The target is a bacterial glyoxalase/bleomycin resistance/extradiol dioxygenase family protein.

Target sequence: MIASLNPFLNFAGDAKAAIALYEKALGAKVEAIMPWTAEMMGGGDVPPGMTDKVMYAKLAIGNGAIELSDVPPGIEVGVGNNHQVILHIETPDKLDKIFNALGDGGEVQMPPENMFWGARYAKLVDRFGISWAFHCQLEPPPQ

Starting nanobody, numbered sequentially: QVQLVESGGGLVQPGRSLRLSCAASGYEVGRITSAWYRQAPGKQRELVASIVLHDYTSYADSVKGRFTISRDNGKNTVYLQMNSLKPEDTAVYYCNVNVNEYWGQGTQVTVSS

Predicted structure:
Amino acid sequence: MIASLNPFLNFAGDAKAAIALYEKALGAKVEAIMPWTAEMMGGGDVPPGMTDKVMYAKLAIGNGAIELSDVPPGIEVGVGNNHQVILHIETPDKLDKIFNALGDGGEVQMPPENMFWGARYAKLVDRFGISWAFHCQLEPPPQ
Amino acid sequence: QVQLVESGGGLVQPGRSLRLSCAASGYEVGRITSAWYRQAPGKQRELVASIVLHDYTSYADSVKGRFTISRDNGKNTVYLQMNSLKPEDTAVYYCNVNVNEYWGQGTQVTVSS
Repeated sequence: MIASLNPFLNFAGDAKAAIALYEKALGAKVEAIMPWTAEMMGGGDVPPGMTDKVMYAKLAIGNGAIELSDVPPGIEVGVGNNHQVILHIETPDKLDKIFNALGDGGEVQMPPENMFWGARYAKLVDRFGISWAFHCQLEPPPQ
Repeated sequence: QVQLVESGGGLVQPGRSLRLSCAASGYEVGRITSAWYRQAPGKQRELVASIVLHDYTSYADSVKGRFTISRDNGKNTVYLQMNSLKPEDTAVYYCNVNVNEYWGQGTQVTVSS
């Protein structure tokens, strides 16, 4: 049985800054954070340049979570276009606020727009290269 | 509950090879730190090799180039391949996961003529 499903995000050394952005923009709460230290290596050497970078973190967001890490040297962090993390947001106003905060320094792919199927939708890549989609079900008109 | 079962130890001649296995249950070996330590009689337990997130590895200087740590997440098992064994490698070898939290019971490796 699958117990849960969480996105795992890889960073090239700037995960602490990403956590700060997600705390501010998404209301993320740090549930766990583990640095690259000799202790976490079992007493072995920390990878070059990784002292106090984030080895692992878990952030609670709404009813879900994201997990993340700064990858050590020798692992390339690429930006793909065939996946994204989707945020389901309660109201159009909250969607727009989160979109603007999370997208600071990033690239807008689809600005927030009301779609013919009754949802407000948007897409961006944040300044760390993480791809996000935003969805909010629009309320039907009053009867 | 976490259980770790080491296997693969034994008596071998210098220059030969052994492969140690540590099968885990109740803990995912591929997520955080897995390590092999050893303790020779009258000596303190010392790190031999560790493998952490992203499969990054670290080795004691005395075993670099001869030992290889790896893990198979599908089998939830950590391995130590020990090549070119020397008498000074004689020790009880312990599997450890989650940084000093979970330990196996140990497997004896004896390298002798």

All structures and effects on binding here are computational predictions, not measurements.

## Step 1: H54A and S58I

Q: If the binder carried H54A and S58I in CDR2, would it lose grip on the target?

A: Yes, its predicted grip loosens greatly, leaving no reliable pose. In the starting design, H54 hydrogen-bonds to target S69 and touches V71, P72 and I75, while S58 bonds to target D45's backbone. Neither new side chain can hydrogen-bond. The start remains the running best.

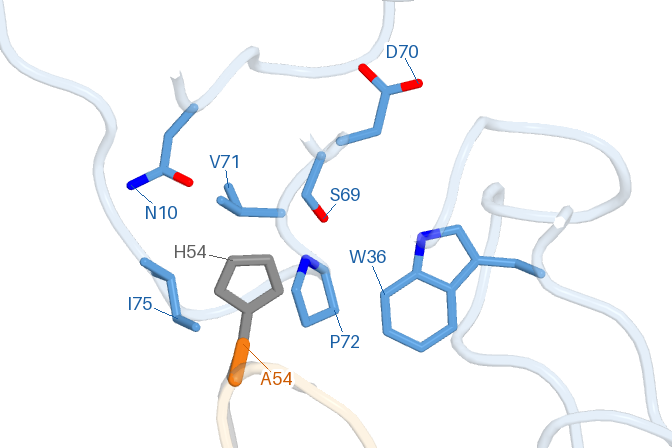
H54A overlaid on the earlier pose near S69, V71 and P72, with the old side chain gray, the new one orange and target residues blue. Only one of the repeated predictions is pictured each time, with dashes for its possible hydrogen bonds; the text follows the consensus of the predictions, so the two can differ.

## Step 2: V52A, Y56F and V99L

Q: Are V52A and Y56F in CDR2, plus V99L in CDR3, expected to increase affinity?

A: Yes, a large increase is expected, and this becomes the running best. A52 keeps target W36 and M41 but releases M55. F56, lacking tyrosine's hydroxyl, adds target W36 and V46 to M41, P47 and P72. L99 keeps target M40 but loses E39. Hydrophobic packing may be snugger, though no single mutation can be credited.

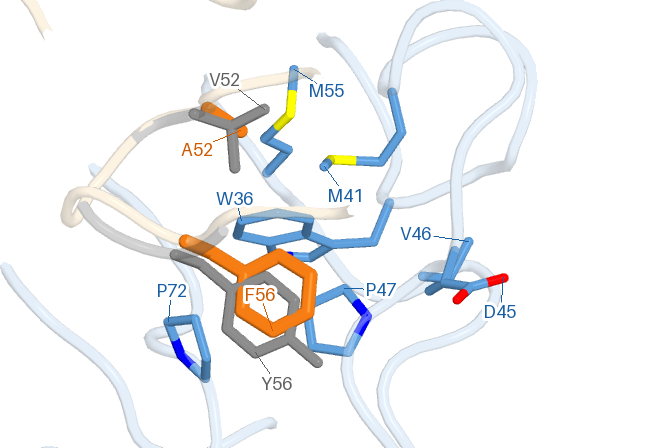
Y56F and V52A beside target W36, M41 and V46.

## Step 3: F56L and L99T

Q: Do F56L and L99T weaken or strengthen the grip?

A: They are predicted to weaken it sharply, and both are dropped. No dependable pose emerges. Leucine lacks the flat ring that lies against target W36, M41 and P47, and threonine offers target M40 less nonpolar surface. Either could be responsible.

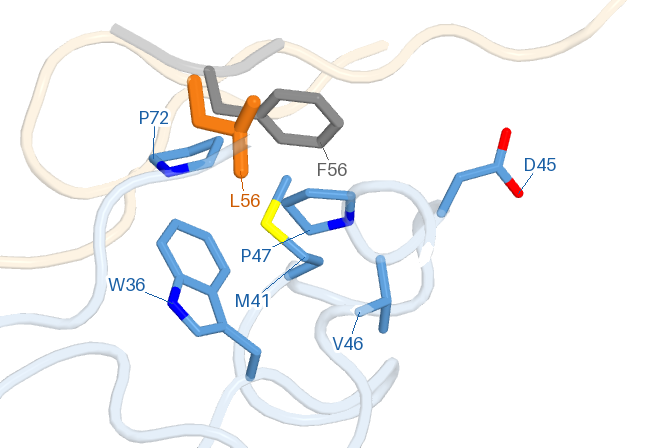
F56L overlaid on the earlier pose near target W36, M41 and P47.

## Step 4: L53R and S58W

Q: Which direction does binding move with L53R and S58W in CDR2?

A: Steeply downward in the prediction, so neither stays. The pose is uncertain, but arginine brings charge where L53 touches target Y56, and tryptophan may crowd target G44 and D45, where serine fits closely.

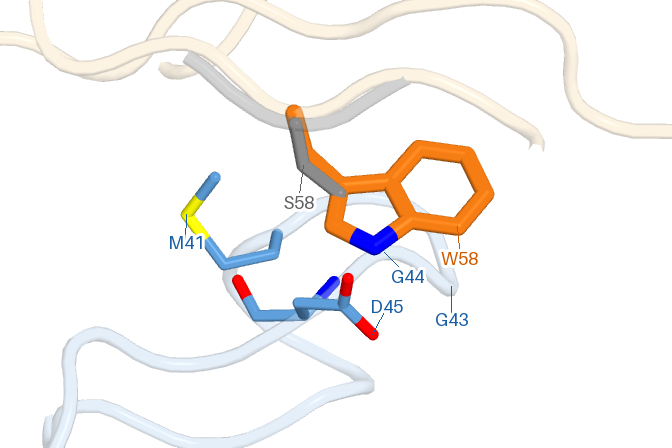
S58W overlaid on the earlier pose near target G44 and D45.

## Step 5: A52I

Q: Would the binder bind better or worse after A52I?

A: Much worse, by prediction, with no trustworthy pose, so alanine stays. A52 sits against target W36 and M41. That space accommodates valine in the starting design, but the larger isoleucine probably overfills it.

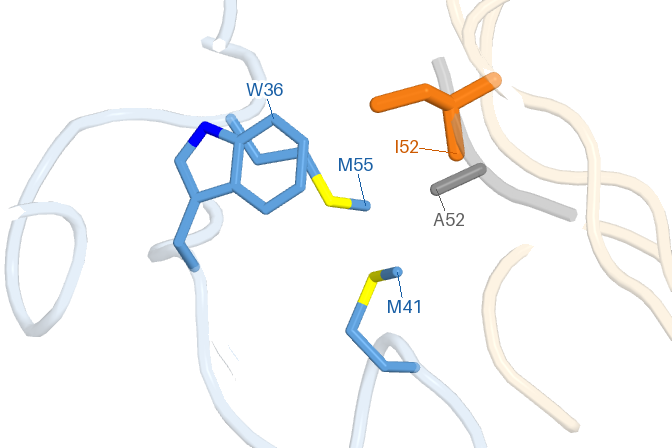
A52I beside target W36, M41 and M55.

## Step 6: H54R, F56M and S58K

Q: With H54R, F56M and S58K, would the binder lose its hold?

A: Yes, the modelled hold loosens greatly, and all are discarded. Flexible chains replace the rings facing target S69 and W36, and lysine replaces the serine bonded to target D45. Without a reliable pose, their effects cannot be separated.

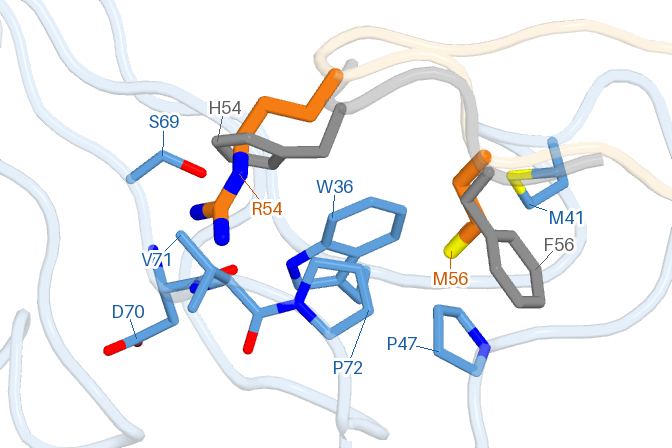
H54R and F56M overlaid on the earlier pose near target S69 and W36.

## Step 7: S58E

Q: Is S58E expected to raise affinity?

A: No, a large decrease is expected, so serine stays. The pose is unresolved. Glutamate likely disrupts serine's short hydrogen bond to target D45's backbone and puts negative charge beside that acidic residue.

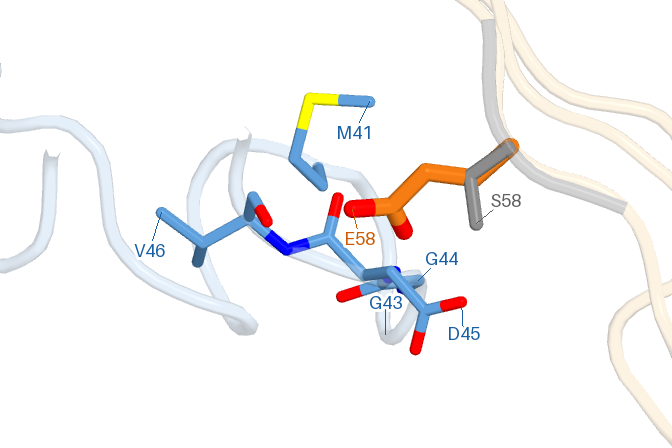
S58E overlaid on the earlier pose near target G44 and D45.

## Step 8: H54W

Q: Does H54W weaken or strengthen the binder's grip?

A: It strengthens the predicted grip and gives a new running best. Tryptophan keeps histidine's hydrogen bond to target S69 and its contacts with V71 and P72, while also reaching N10, W36 and I75. Binder F56 loses target P72. The larger ring seems to cover more surface while preserving the polar link.

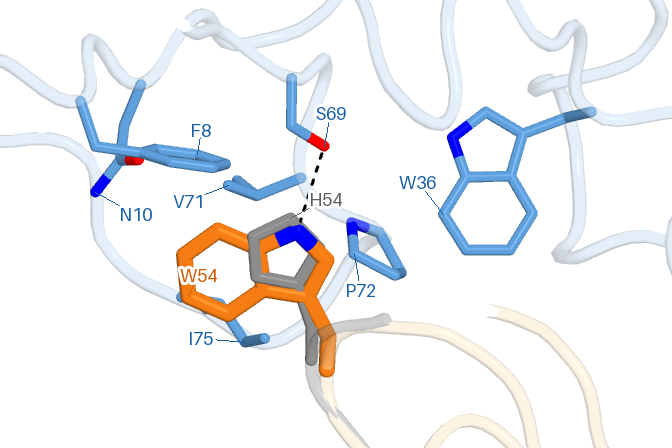
H54W among target N10, W36, S69 and I75.

## Step 9: S50L and Y59E

Q: Which way does binding move with S50L and Y59E in CDR2?

A: Far downward, as computed, and neither is kept. L50 still touches target M41 but loses serine's bond to its backbone. Binder S58 gains such a bond, but T33 and Y37 lose theirs to target M40 and G42. Position 59 makes no lasting contact either way, so S50L is the likelier cause.

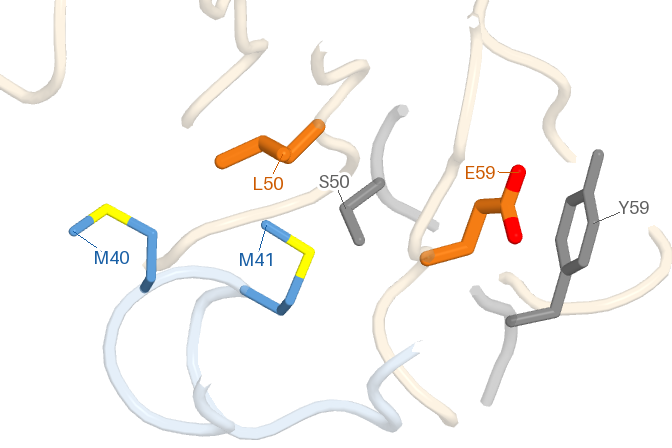
S50L and Y59E, shown with target M40 and M41.

## Step 10: V29L and T33V

Q: Would binding be better or worse after V29L and T33V in CDR1?

A: Better, the prediction says, and this becomes the running best. L29 reaches target A32 and Y56, where valine had no lasting contact. V33 stays against target M40 but gives up threonine's backbone bond and its M41 contact. Binder Y37 loses its bond to target G42, while A52 gains target M55 and N98 gains M34. Added packing may outweigh the lost bonds.

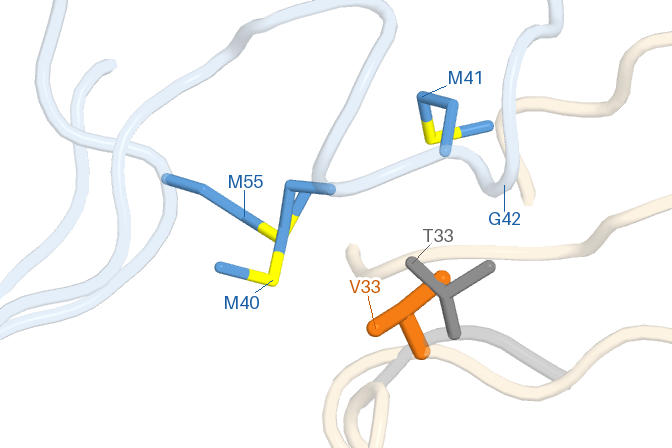
T33V beside target M40 and M41.

## Step 11: L29N and A52V

Q: Would a variant with L29N and A52V lose grip?

A: Yes, a large loss is predicted, and both are dropped. Polar N29 leaves target A32 and Y56 and only grazes K58. V52 touches the same target residues as alanine, but binder S50 loses packing against target M41. Lost hydrophobic contact and crowding may both contribute.

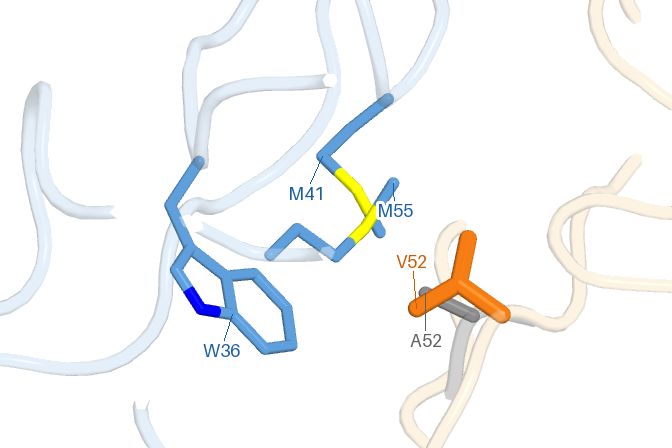
A52V beside target W36, M41 and M55.

## Step 12: L29Y, L53F and F56Y

Q: Should L29Y, L53F and F56Y increase affinity?

A: No, a decrease is expected, so the running best stands. Y29 adds target M34 and K58, F53 trades target M55 for F8 and S69, and Y56 of the binder loses target D45. These contacts do not clearly explain the decline.

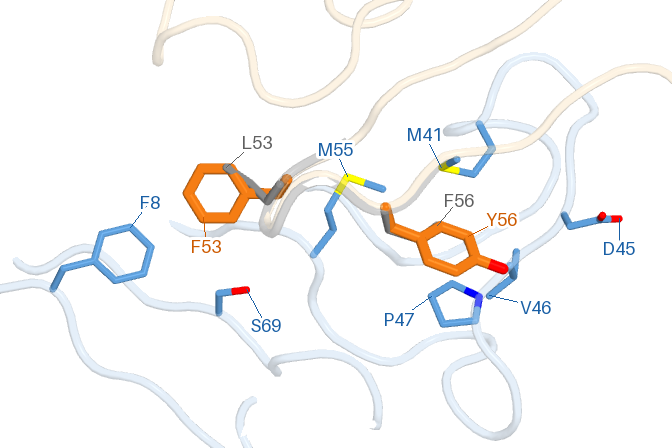
F56Y and L53F with target F8, M41, D45 and M55.

## Step 13: L29R and S58T

Q: Is the grip weakened or strengthened by L29R and S58T?

A: Weakened, in the prediction, and neither carries forward. R29 abandons target A32 and Y56 and merely brushes S4. T58 keeps the bond to target D45's backbone and adds M41, but loses serine's bond to the D45 side chain. Either loss could matter.

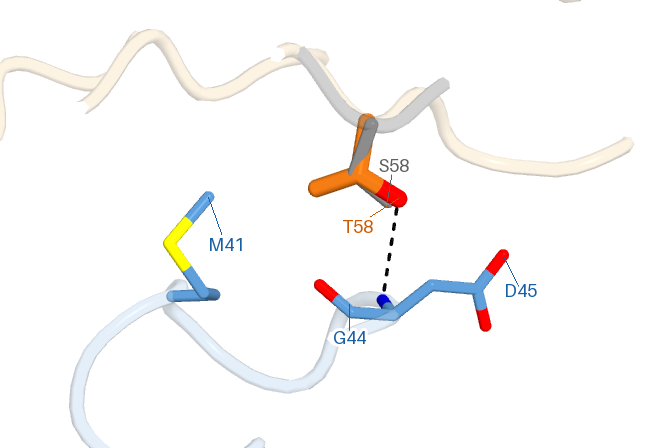
S58T beside target M41, G44 and D45.

## Step 14: F56K

Q: Where does F56K take binding?

A: Sharply downward in the model, with no credible pose, so phenylalanine stays. Although target D45 is near, the ring mostly meets nonpolar W36, M41, V46 and P47, probably a poor place to bury a charge.

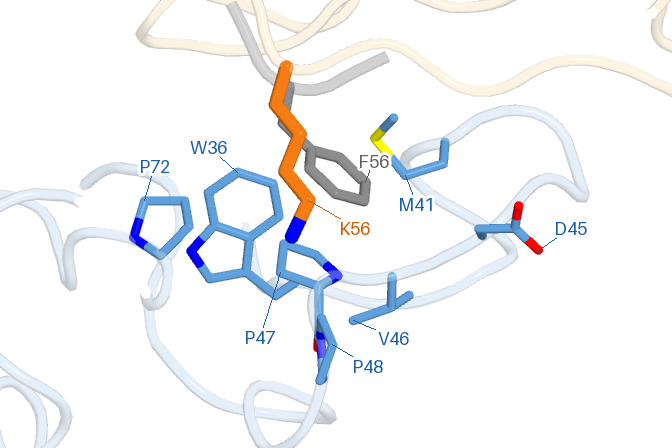
F56K overlaid on the earlier pose near target W36, M41 and D45.

## Step 15: S50G and L53I

Q: Would the binder do better or worse with S50G and L53I?

A: Its predicted binding is far worse, and both are discarded. G50 loses serine's hydrogen bond and packing with target M41. I53 keeps target M55 but swaps Y56 for F8 and W36. Binder L29 and V33 also lose their contacts, suggesting a shift that extends to CDR1.

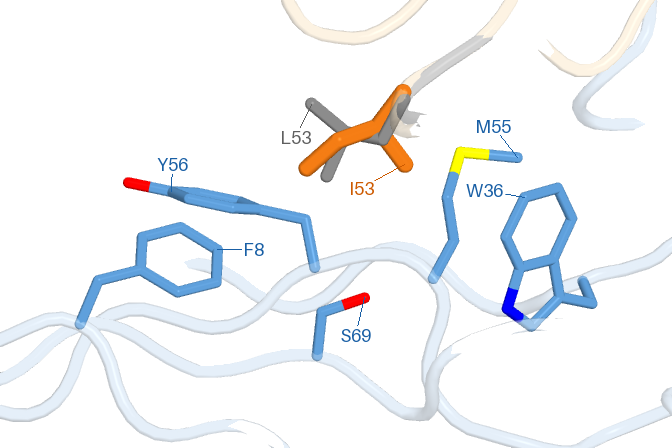
L53I among target F8, W36, M55 and Y56.

## What the target wants

The overall best design comes from step 10 and carries V29L, T33V, V52A, H54W, Y56F and V99L. It is predicted to bind far better than the start.

Final sequence: QVQLVESGGGLVQPGRSLRLSCAASGYELGRIVSAWYRQAPGKQRELVASIALWDFTSYADSVKGRFTISRDNGKNTVYLQMNSLKPEDTAVYYCNVNLNEYWGQGTQVTVSS

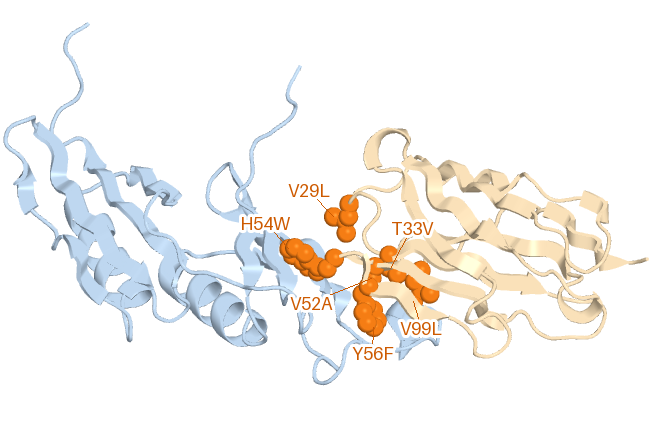
The final complex, with the target pale blue, the binder pale orange and mutated side chains as orange spheres.

The predictions favor an interface centred on CDR2. Binder position 54 suits tryptophan, which packs broadly while bonding to target S69. Position 56 suits phenylalanine against target W36, M41 and P47, with a small alanine beside it at 52. Serines at 50 and 58 hydrogen-bond to the backbone of target M41 and D45. Around this core, binder L29 and L53 cover target Y56, I32 meets M34, and V33 and L99 rest on M40.

The predictions argue most directly against isoleucine at 52, lysine at 56 and glutamate at 58. Combined mutations also suggest avoiding polar residues at 29 and replacements for S50 or L53.